The target is Virulence-associated protein A from Alphaproteobacteria: MTTRNPERCPSHPGEILAEALENLDISKTEIARILQISRQHLHGVLKGTRPVTAATAARIGKLLGNGPALWLQLQANYDTWHALRDIDVSSIPTLTVGSVDAQIEHSH

The starting binder is a nanobody: EVQLVESGGGLVQPGGSLRLSCAASGFVFIVFNMSWVRQAPGKGLEWVATIRASGSKTDYVDSVKGRFTISRDNAKKSLYLQMNSLRAEDTAVYYCAAHLGKSPRDLEFLQYRGQGTLVTVSS

The predicted pose of the binder on its target:
């Protein structure tokens, strides 16, 4: 069991949700109605074209009984993996405590 | 409140058998894939076996294939591990785990883990 493979693209939370819903004998139309979201919204989440927001995570977490936290972590993992590959941050410095403190601590 | 409570561990001689149980409560058991993971003294966690939520598919680490059988009873919200032909290297704390996704290989899929039951295989 490995806990880290930073080069592997994490699963979108929609893929994981689709697997979980396959274990229920409930149509996608009925799932959307129970979750109080549109079918179009649910479809977008399941296809990975819409993110799981905090509101959607609360609804899914209530339905499945596992709370919102896992769903939000899965979304954050997915988004962070893509952002670190899509955004060039090489020109942003990493501040150090000493240099920041010296700039802040002046005349009193 | 979510609980996973393992039982059935103990001391057994090499070649012997044990049956571990895990009682689940506080979550929708039939939605989750279930796994056994183990931790030998001074070692990291090792995945042992997985059973899909429906019970239709199982998978095992190579070192236990043919000796261990994972099963679940969704009506009783229970997970089991039948361990036969036990060896000294099977000595570990065995944990019941609930997760989404196909395998608990990535920790972000692991939702719940129990406190474990000790299995000691010794002459």
């Amino acid at each position: 069991m490995t806990t880290r493979n930073p080069e592997r693209c994490p699963s979108h939370p929609g893929e994981i949700l689709a697997e979980a819903l396959e274990n229920l004998d409930i149509s996608k139309t009925e799932i959307a109605r129970i979750l109080q979201i549109s079918r179009q919204h649910l479809h977008g989440v399941l296809k990975g074209t819409r993110p799981v927001t905090a509101a959607t995570a609360a609804r899914i977490g209530k339905l499945l009984g596992n709370g919102p936290a896992l769903w939000l972590q899965l979304q954050a993992n997915y988004d962070t993996w893509h952002a670190l590959r899509d955004i060039d941050v090489s020109s942003i410095p990493t501040l150090t405590v000493g240099s920041v403190d010296a700039q802040i601590e002046h005349s009193h | 409140e979510v609980q996973l409570v393992e039982s059935g561990g103990g001391l057994v001689q090499p070649g012997g058998s044990l049956r571990l149980s895990c009682a689940a409560s506080g979550f929708v058991f039939i939605v989750f894939n279930m796994s056994w993971v183990r931790q030998a003294p001074g070692k990291g966690l090792e995945w042992v076996a997985t059973i899909r939520a429906s019970g239709s598919k199982t998978d095992y680490v190579d070192s236990v294939k043919g000796r261990f059988t994972i099963s679940r009873d969704n009506a009783k919200k229970s997970l089991y591990l039948q361990m036969n032909s036990l060896r000294a290297e099977d000595t570990a704390v065995y944990y019941c785990a609930a997760h989404l996704g196909k395998s608990p290989r990535d920790l972000e899929f692991l939702q719940y883990r129990g406190q474990g039951t000790l299995v000691t295989v010794s002459s």

The site combines hydrophobic helical residues of the target (I16, A20, L24, L63, L64, L70, W71, L74) with polar ones such as E19, N23 and N66. The nanobody meets it mainly through its CDR1 and CDR3 loops. Numbering is sequential along each chain, without an antibody scheme.

All structures and binding outcomes here come from computation, not experiment. Each step mutates the incumbent, the best binder design so far, and mutations carry forward only when the variant replaces it.

## Step 1: V31Q, F32Q, R105L, L107N

In CDR1, V31 rests against target A20 and L24, and F32 against N66. In CDR3, R105 and L107 graze the target's N-terminus. Following these mutations, predicted binding is greatly reduced, and the complex cannot be modelled reliably. Making hydrophobic contacts polar may be responsible, though no mutation is isolated.

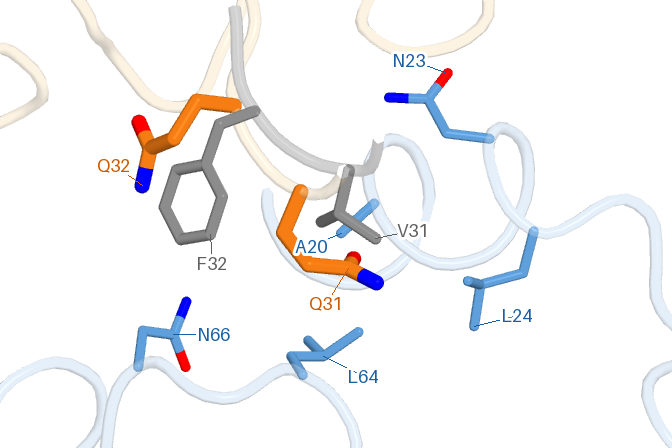
V31Q and F32Q near target A20, L24 and N66, with old side chains gray, new ones orange and target residues blue. The close-ups each come from a single predicted structure, whose polar contacts are dashed; the discussion ignores those that don't recur across predictions.

## Step 2: L100W, G101R, D106Y, F109R

In CDR3, L100 and F109 cover the hydrophobic patch around target I16, G101 skims I16 and E19, and D106 forms a salt bridge with target R8. Swapping in these four is expected to leave a far weaker binder. No dependable pose emerges; the added bulk and charge may not suit the patch.

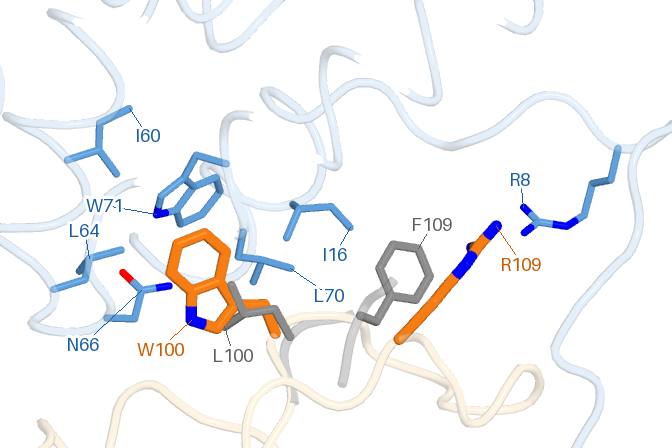
L100W and F109R, laid onto the incumbent's pose, near target I16, L70 and W71.

## Step 3: L100V

L100 sits against target I16, L70 and W71. Versus the incumbent, L100V is predicted to be the weaker binder. Its placement is uncertain. In this background, the interface may depend on leucine's longer reach.

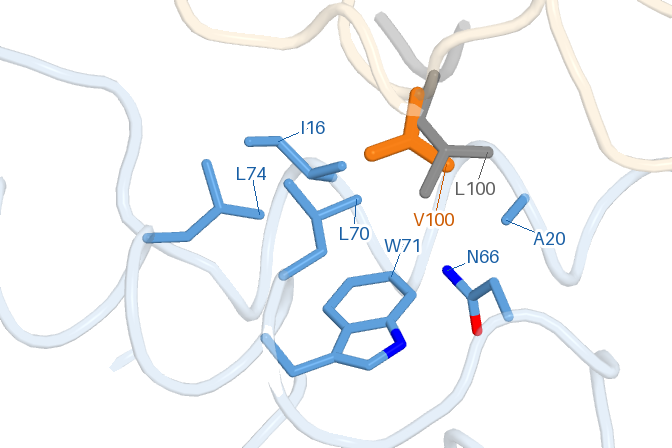
L100V near target I16, L70 and W71.

## Step 4: K102S

K102 in CDR3 only brushes target E19. Computed binding by K102S resembles that of the incumbent, which stays. A backbone hydrogen bond to E19 appears without evident benefit, and the lysine's charge seems dispensable.

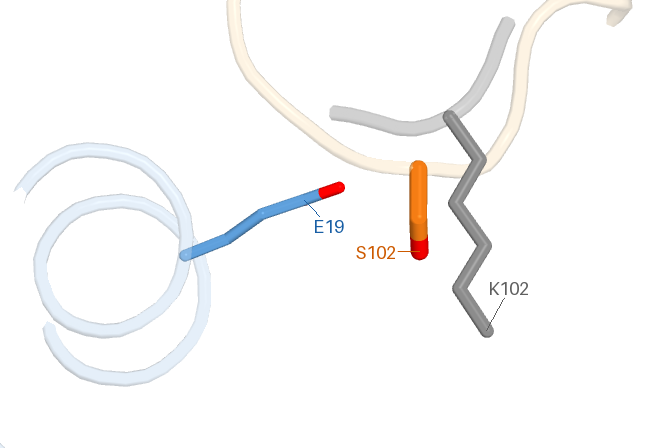
K102S beside target E19.

## Step 5: F32L

F32 lies against target N66. Modelling suggests that, upon F32L, the binder loses affinity. No trustworthy pose remains. Leucine is also hydrophobic, so the aromatic ring's size or flat face may be what counts.

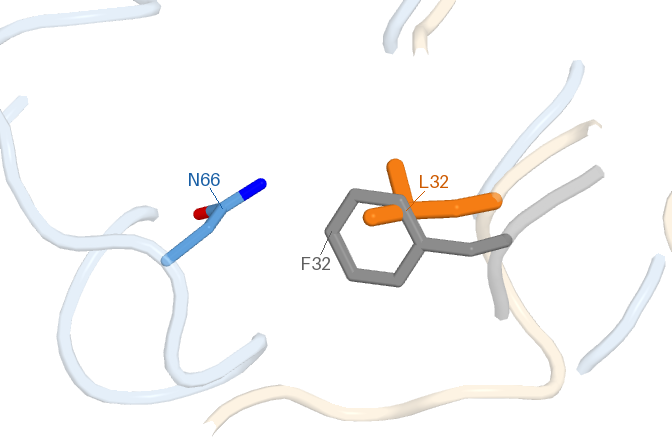
F32L beside target N66.

## Step 6: P104V

P104 in CDR3 contacts target M1. All told, P104V is predicted to bind no differently, and it is not kept. Valine makes no lasting contact, suggesting that the proline's touch on the chain end contributes little.

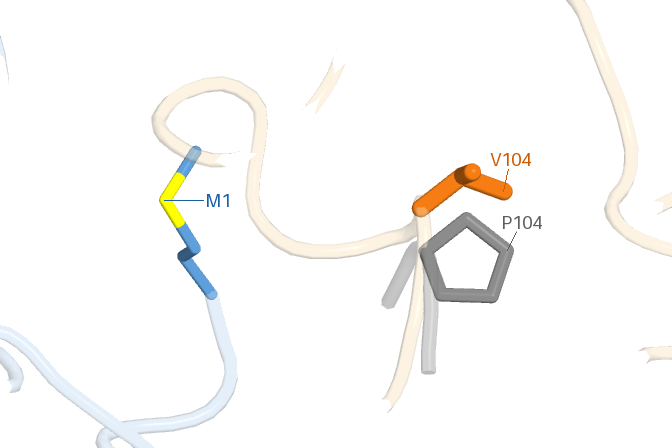
P104V beside target M1.

## Step 7: I30K, V31A, A53G, E108L

I30 in CDR1 grazes target N23 and L24, V31 meets A20 and L24, and A53 in CDR2 skims N23. E108 in CDR3 forms a salt bridge with target R8. Following these mutations, predicted binding is greatly enhanced, and the variant becomes the incumbent.

L108 trades the salt bridge for packing against target L70 and Q73. K30 and A31 rest on L24, G53 stays peripheral, and binder N33 gains a hydrogen bond to target E19. Wider hydrophobic coverage by L108 is a plausible reason, but the credit belongs to the four together.

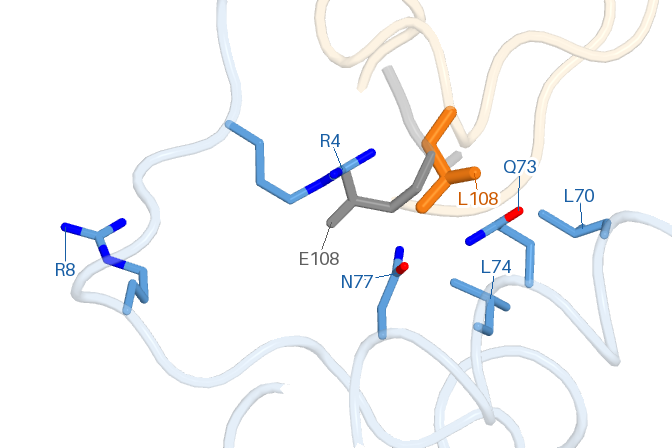
E108L near target R8, L70 and Q73.

## Step 8: V28I, F32L, S54G, D106N

All four positions now make only light contact: V28 and F32 in CDR1 around target L64, S54 in CDR2 at N23, and D106 at T2. These swaps are expected to leave a much weaker binder. No reliable complex results. F32L is a suspect, having hurt alone in step 5.

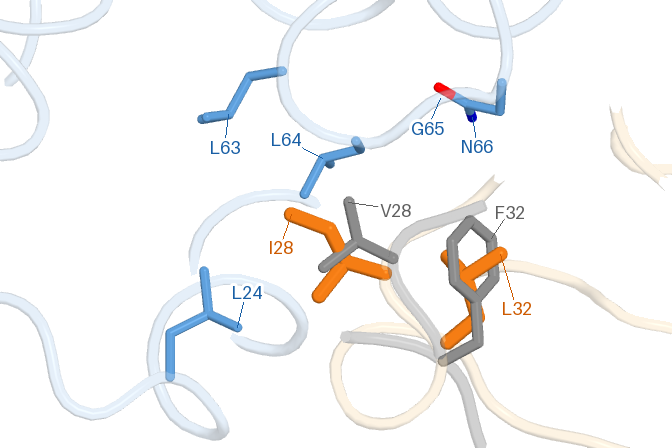
V28I and F32L near target L24, L64 and N66.

## Step 9: V28Q

V28 lightly touches target L24, L63 and L64. Versus the incumbent, V28Q is modelled as the weaker binder. Yet glutamine lies against L24 and L64, and its backbone hydrogen-bonds to that of L64. These contacts do not explain the loss.

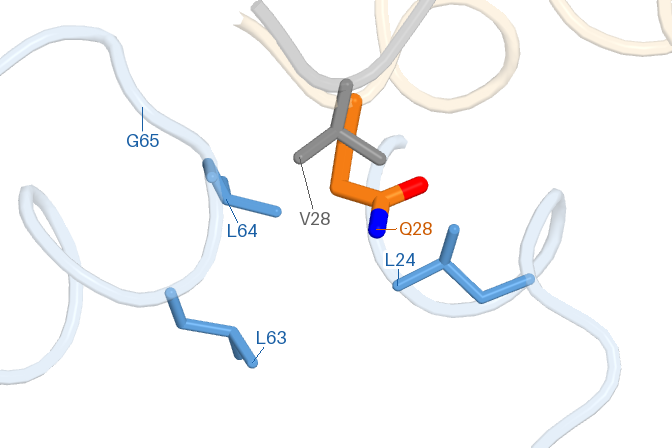
V28Q near target L24, L63 and L64.

## Step 10: L108I

L108 leans on target L70 and Q73. Predicted binding by L108I trails that of the incumbent. Isoleucine meets L70 and L74, while binder F109 loses its hold on I16 and L74, and binder R52 its salt bridge to E19. Branching nearer the backbone may disturb the neighboring packing.

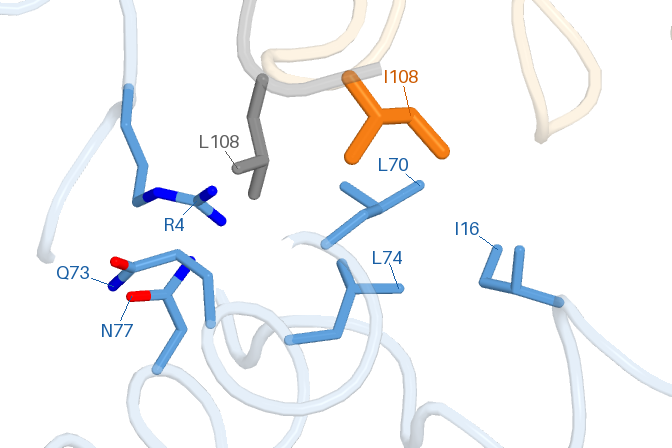
L108I near target L70, Q73 and L74.

## Step 11: R52A

R52 in CDR2 forms a salt bridge with target E19. Modelling suggests that, upon R52A, the binder retains its affinity; the incumbent stays. Alanine makes no steady contact, and the pose shifts. New contacts from binder F27 and Y112 to target G65 and N66 may offset those lost with E19, I16 and L74.

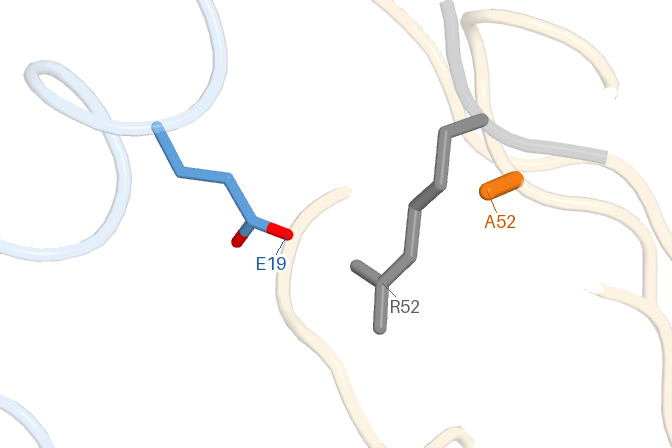
R52A beside target E19.

## Step 12: V28I, G101H, F109M, Y112L

F109 presses against target I16 and L74. V28, G101 and CDR3's Y112 make glancing contacts around target L64, E19 and N66, respectively. All told, this variant is predicted to bind far more weakly. With no credible pose, the cause cannot be assigned.

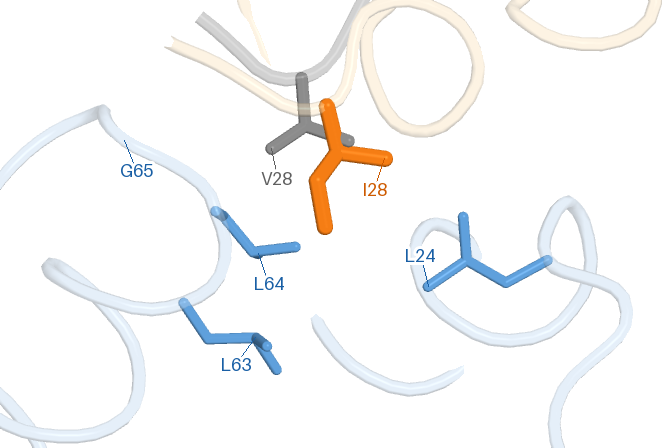
V28I near target L24, L63 and L64.

## Step 13: G101R

G101 skims target I16 and E19. Following G101R, computed binding is reduced. Arginine forms salt bridges with target E15 and E19 and a hydrogen bond to S11, but binder N33 and R52 lose E19, and L108 loses L70. The large side chain may displace more than it contributes.

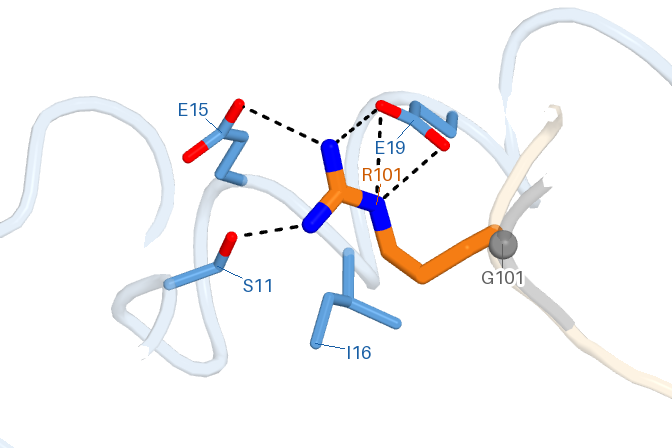
G101R near target S11, E15, I16 and E19.

## Step 14: K30Y

K30 lies along target L24. Swapping in tyrosine is expected to leave a weaker binder. Y30 keeps that contact and adds a backbone hydrogen bond to target N23, so the contacts leave the decline unexplained.

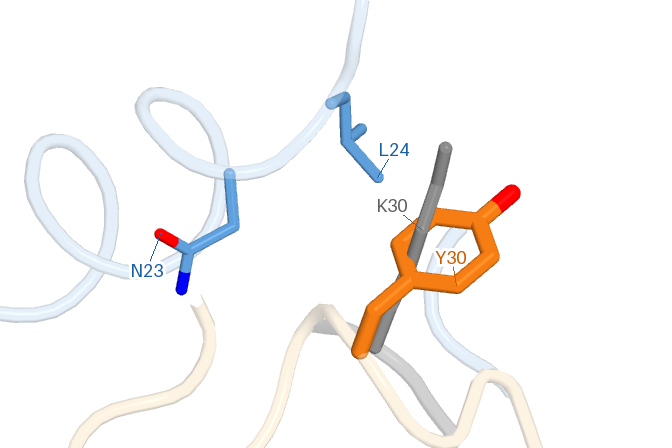
K30Y beside target N23 and L24.

## Step 15: L100V

L100 still contacts target I16, L70 and W71, now alongside the step 7 mutations. Versus the incumbent, L100V is predicted to be about as good a binder, and it is not adopted. The pose shifts, and valine meets I16, L70 and L74. Unlike in step 3, the surrounding interface may be able to accommodate a shorter side chain.

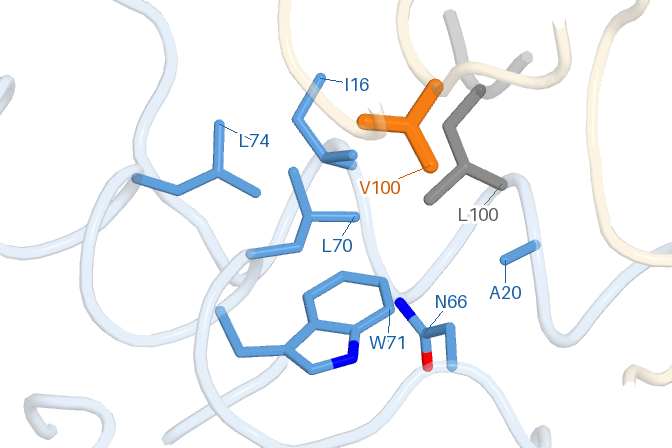
L100V near target I16, L70, W71 and L74.

## Step 16: A31S, G101A, D106N, L108N

A31 contacts target L24, and L108 contacts L70 and Q73, while G101 and D106 hardly reach the target. Modelled binding by this variant falls far behind that of the incumbent. No pose is convincing. Polar side chains facing the target's leucines could be costly, though the effects are not separated.

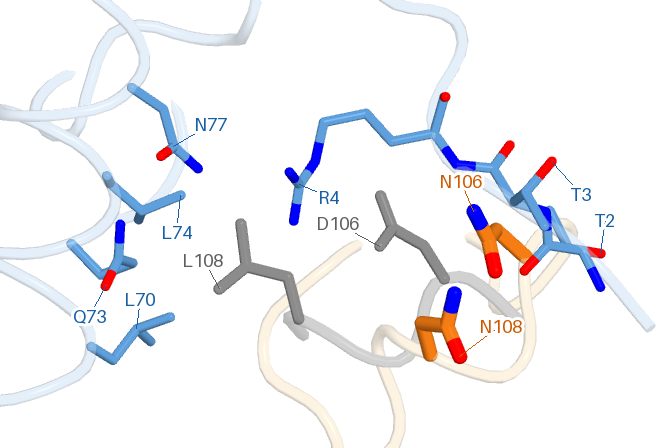
L108N and D106N, laid onto the incumbent's pose, near target T2, L70 and Q73.

## Step 17: V28T

V28 sits loosely by target L24, L63 and L64. Modelling suggests that, upon V28T, the binder gains affinity, making this the new incumbent.

T28 hydrogen-bonds to the backbone of L63, rests against L64 and forms a backbone-to-backbone hydrogen bond with it. Binder F32 also settles against L64. Threonine keeps valine's shape while adding a hydroxyl. Since glutamine also made the L64 bond, compact size and the L63 bond are the likelier advantages.

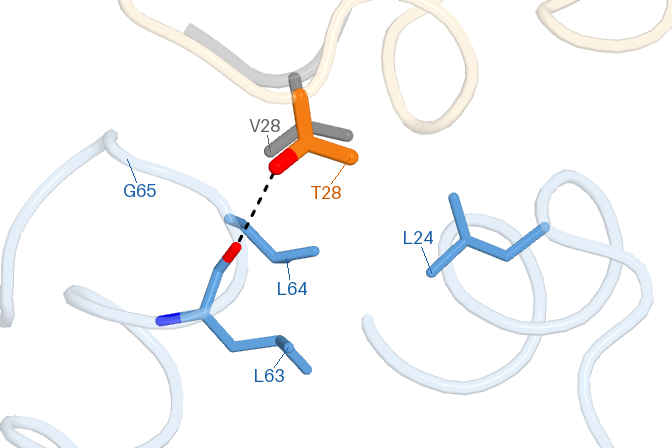
V28T near target L63, L64 and G65.

## Step 18: F109L

F109 now covers target I16, L70 and L74. All told, F109L is predicted to bind more strongly, and it is kept. Leucine touches the same residues. Elsewhere, binder K30 gains packing with L24 and N33 a hydrogen bond to N23, while L100 loses L70. The smaller side chain may let the loops seat better.

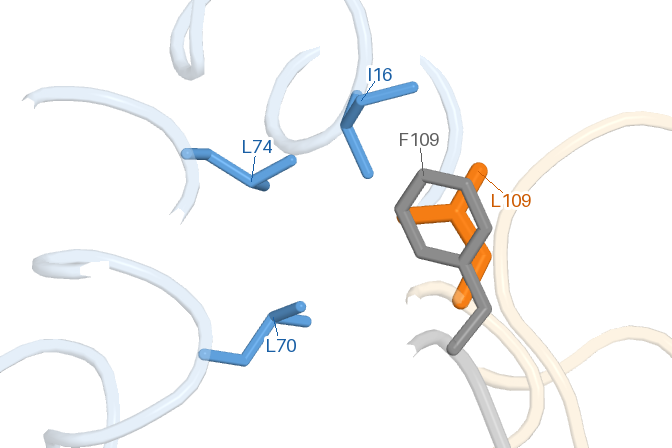
F109L near target I16, L70 and L74.

## The resulting design

The best design carries V28T, I30K, V31A, A53G, E108L and F109L, and is predicted to bind far better than the start: EVQLVESGGGLVQPGGSLRLSCAASGFTFKAFNMSWVRQAPGKGLEWVATIRGSGSKTDYVDSVKGRFTISRDNAKKSLYLQMNSLRAEDTAVYYCAAHLGKSPRDLLLLQYRGQGTLVTVSS

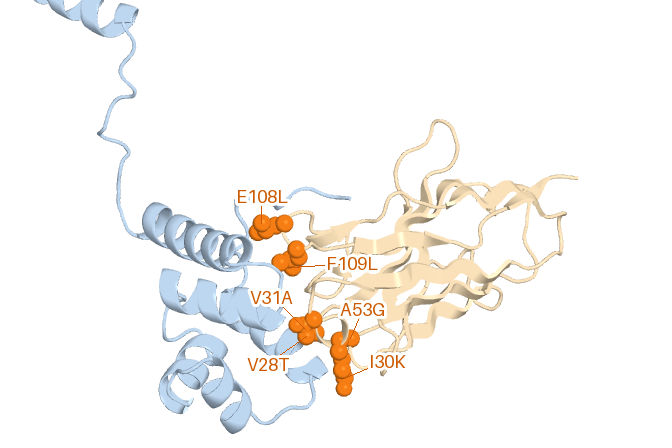
The final complex, with the target pale blue, the binder pale orange and side chains that differ from the start as orange spheres.

## What this target wants

The predictions favor leucines at binder positions 100, 108 and 109, covering target I16, L70, W71 and L74. Shape matters: leucine beats isoleucine at 108 and phenylalanine at 109, while valine's tolerance at 100 depends on the background.

In CDR1, they favor a compact hydrogen-bonding threonine at 28 against target L63 and L64, lysine over tyrosine at 30, and phenylalanine over leucine at 32. Binder A31 contacts target L24, N33 hydrogen-bonds to E19 and N23, and Q111 to N66, though none is tested alone.

Binder R52, K102 and P104 each appear replaceable. The predictions argue against glutamine at 28 and arginine at 101, despite their added contacts. Less certainly, because those mutations come in groups, they also argue against polar replacements at 31, 32, 108 and 109.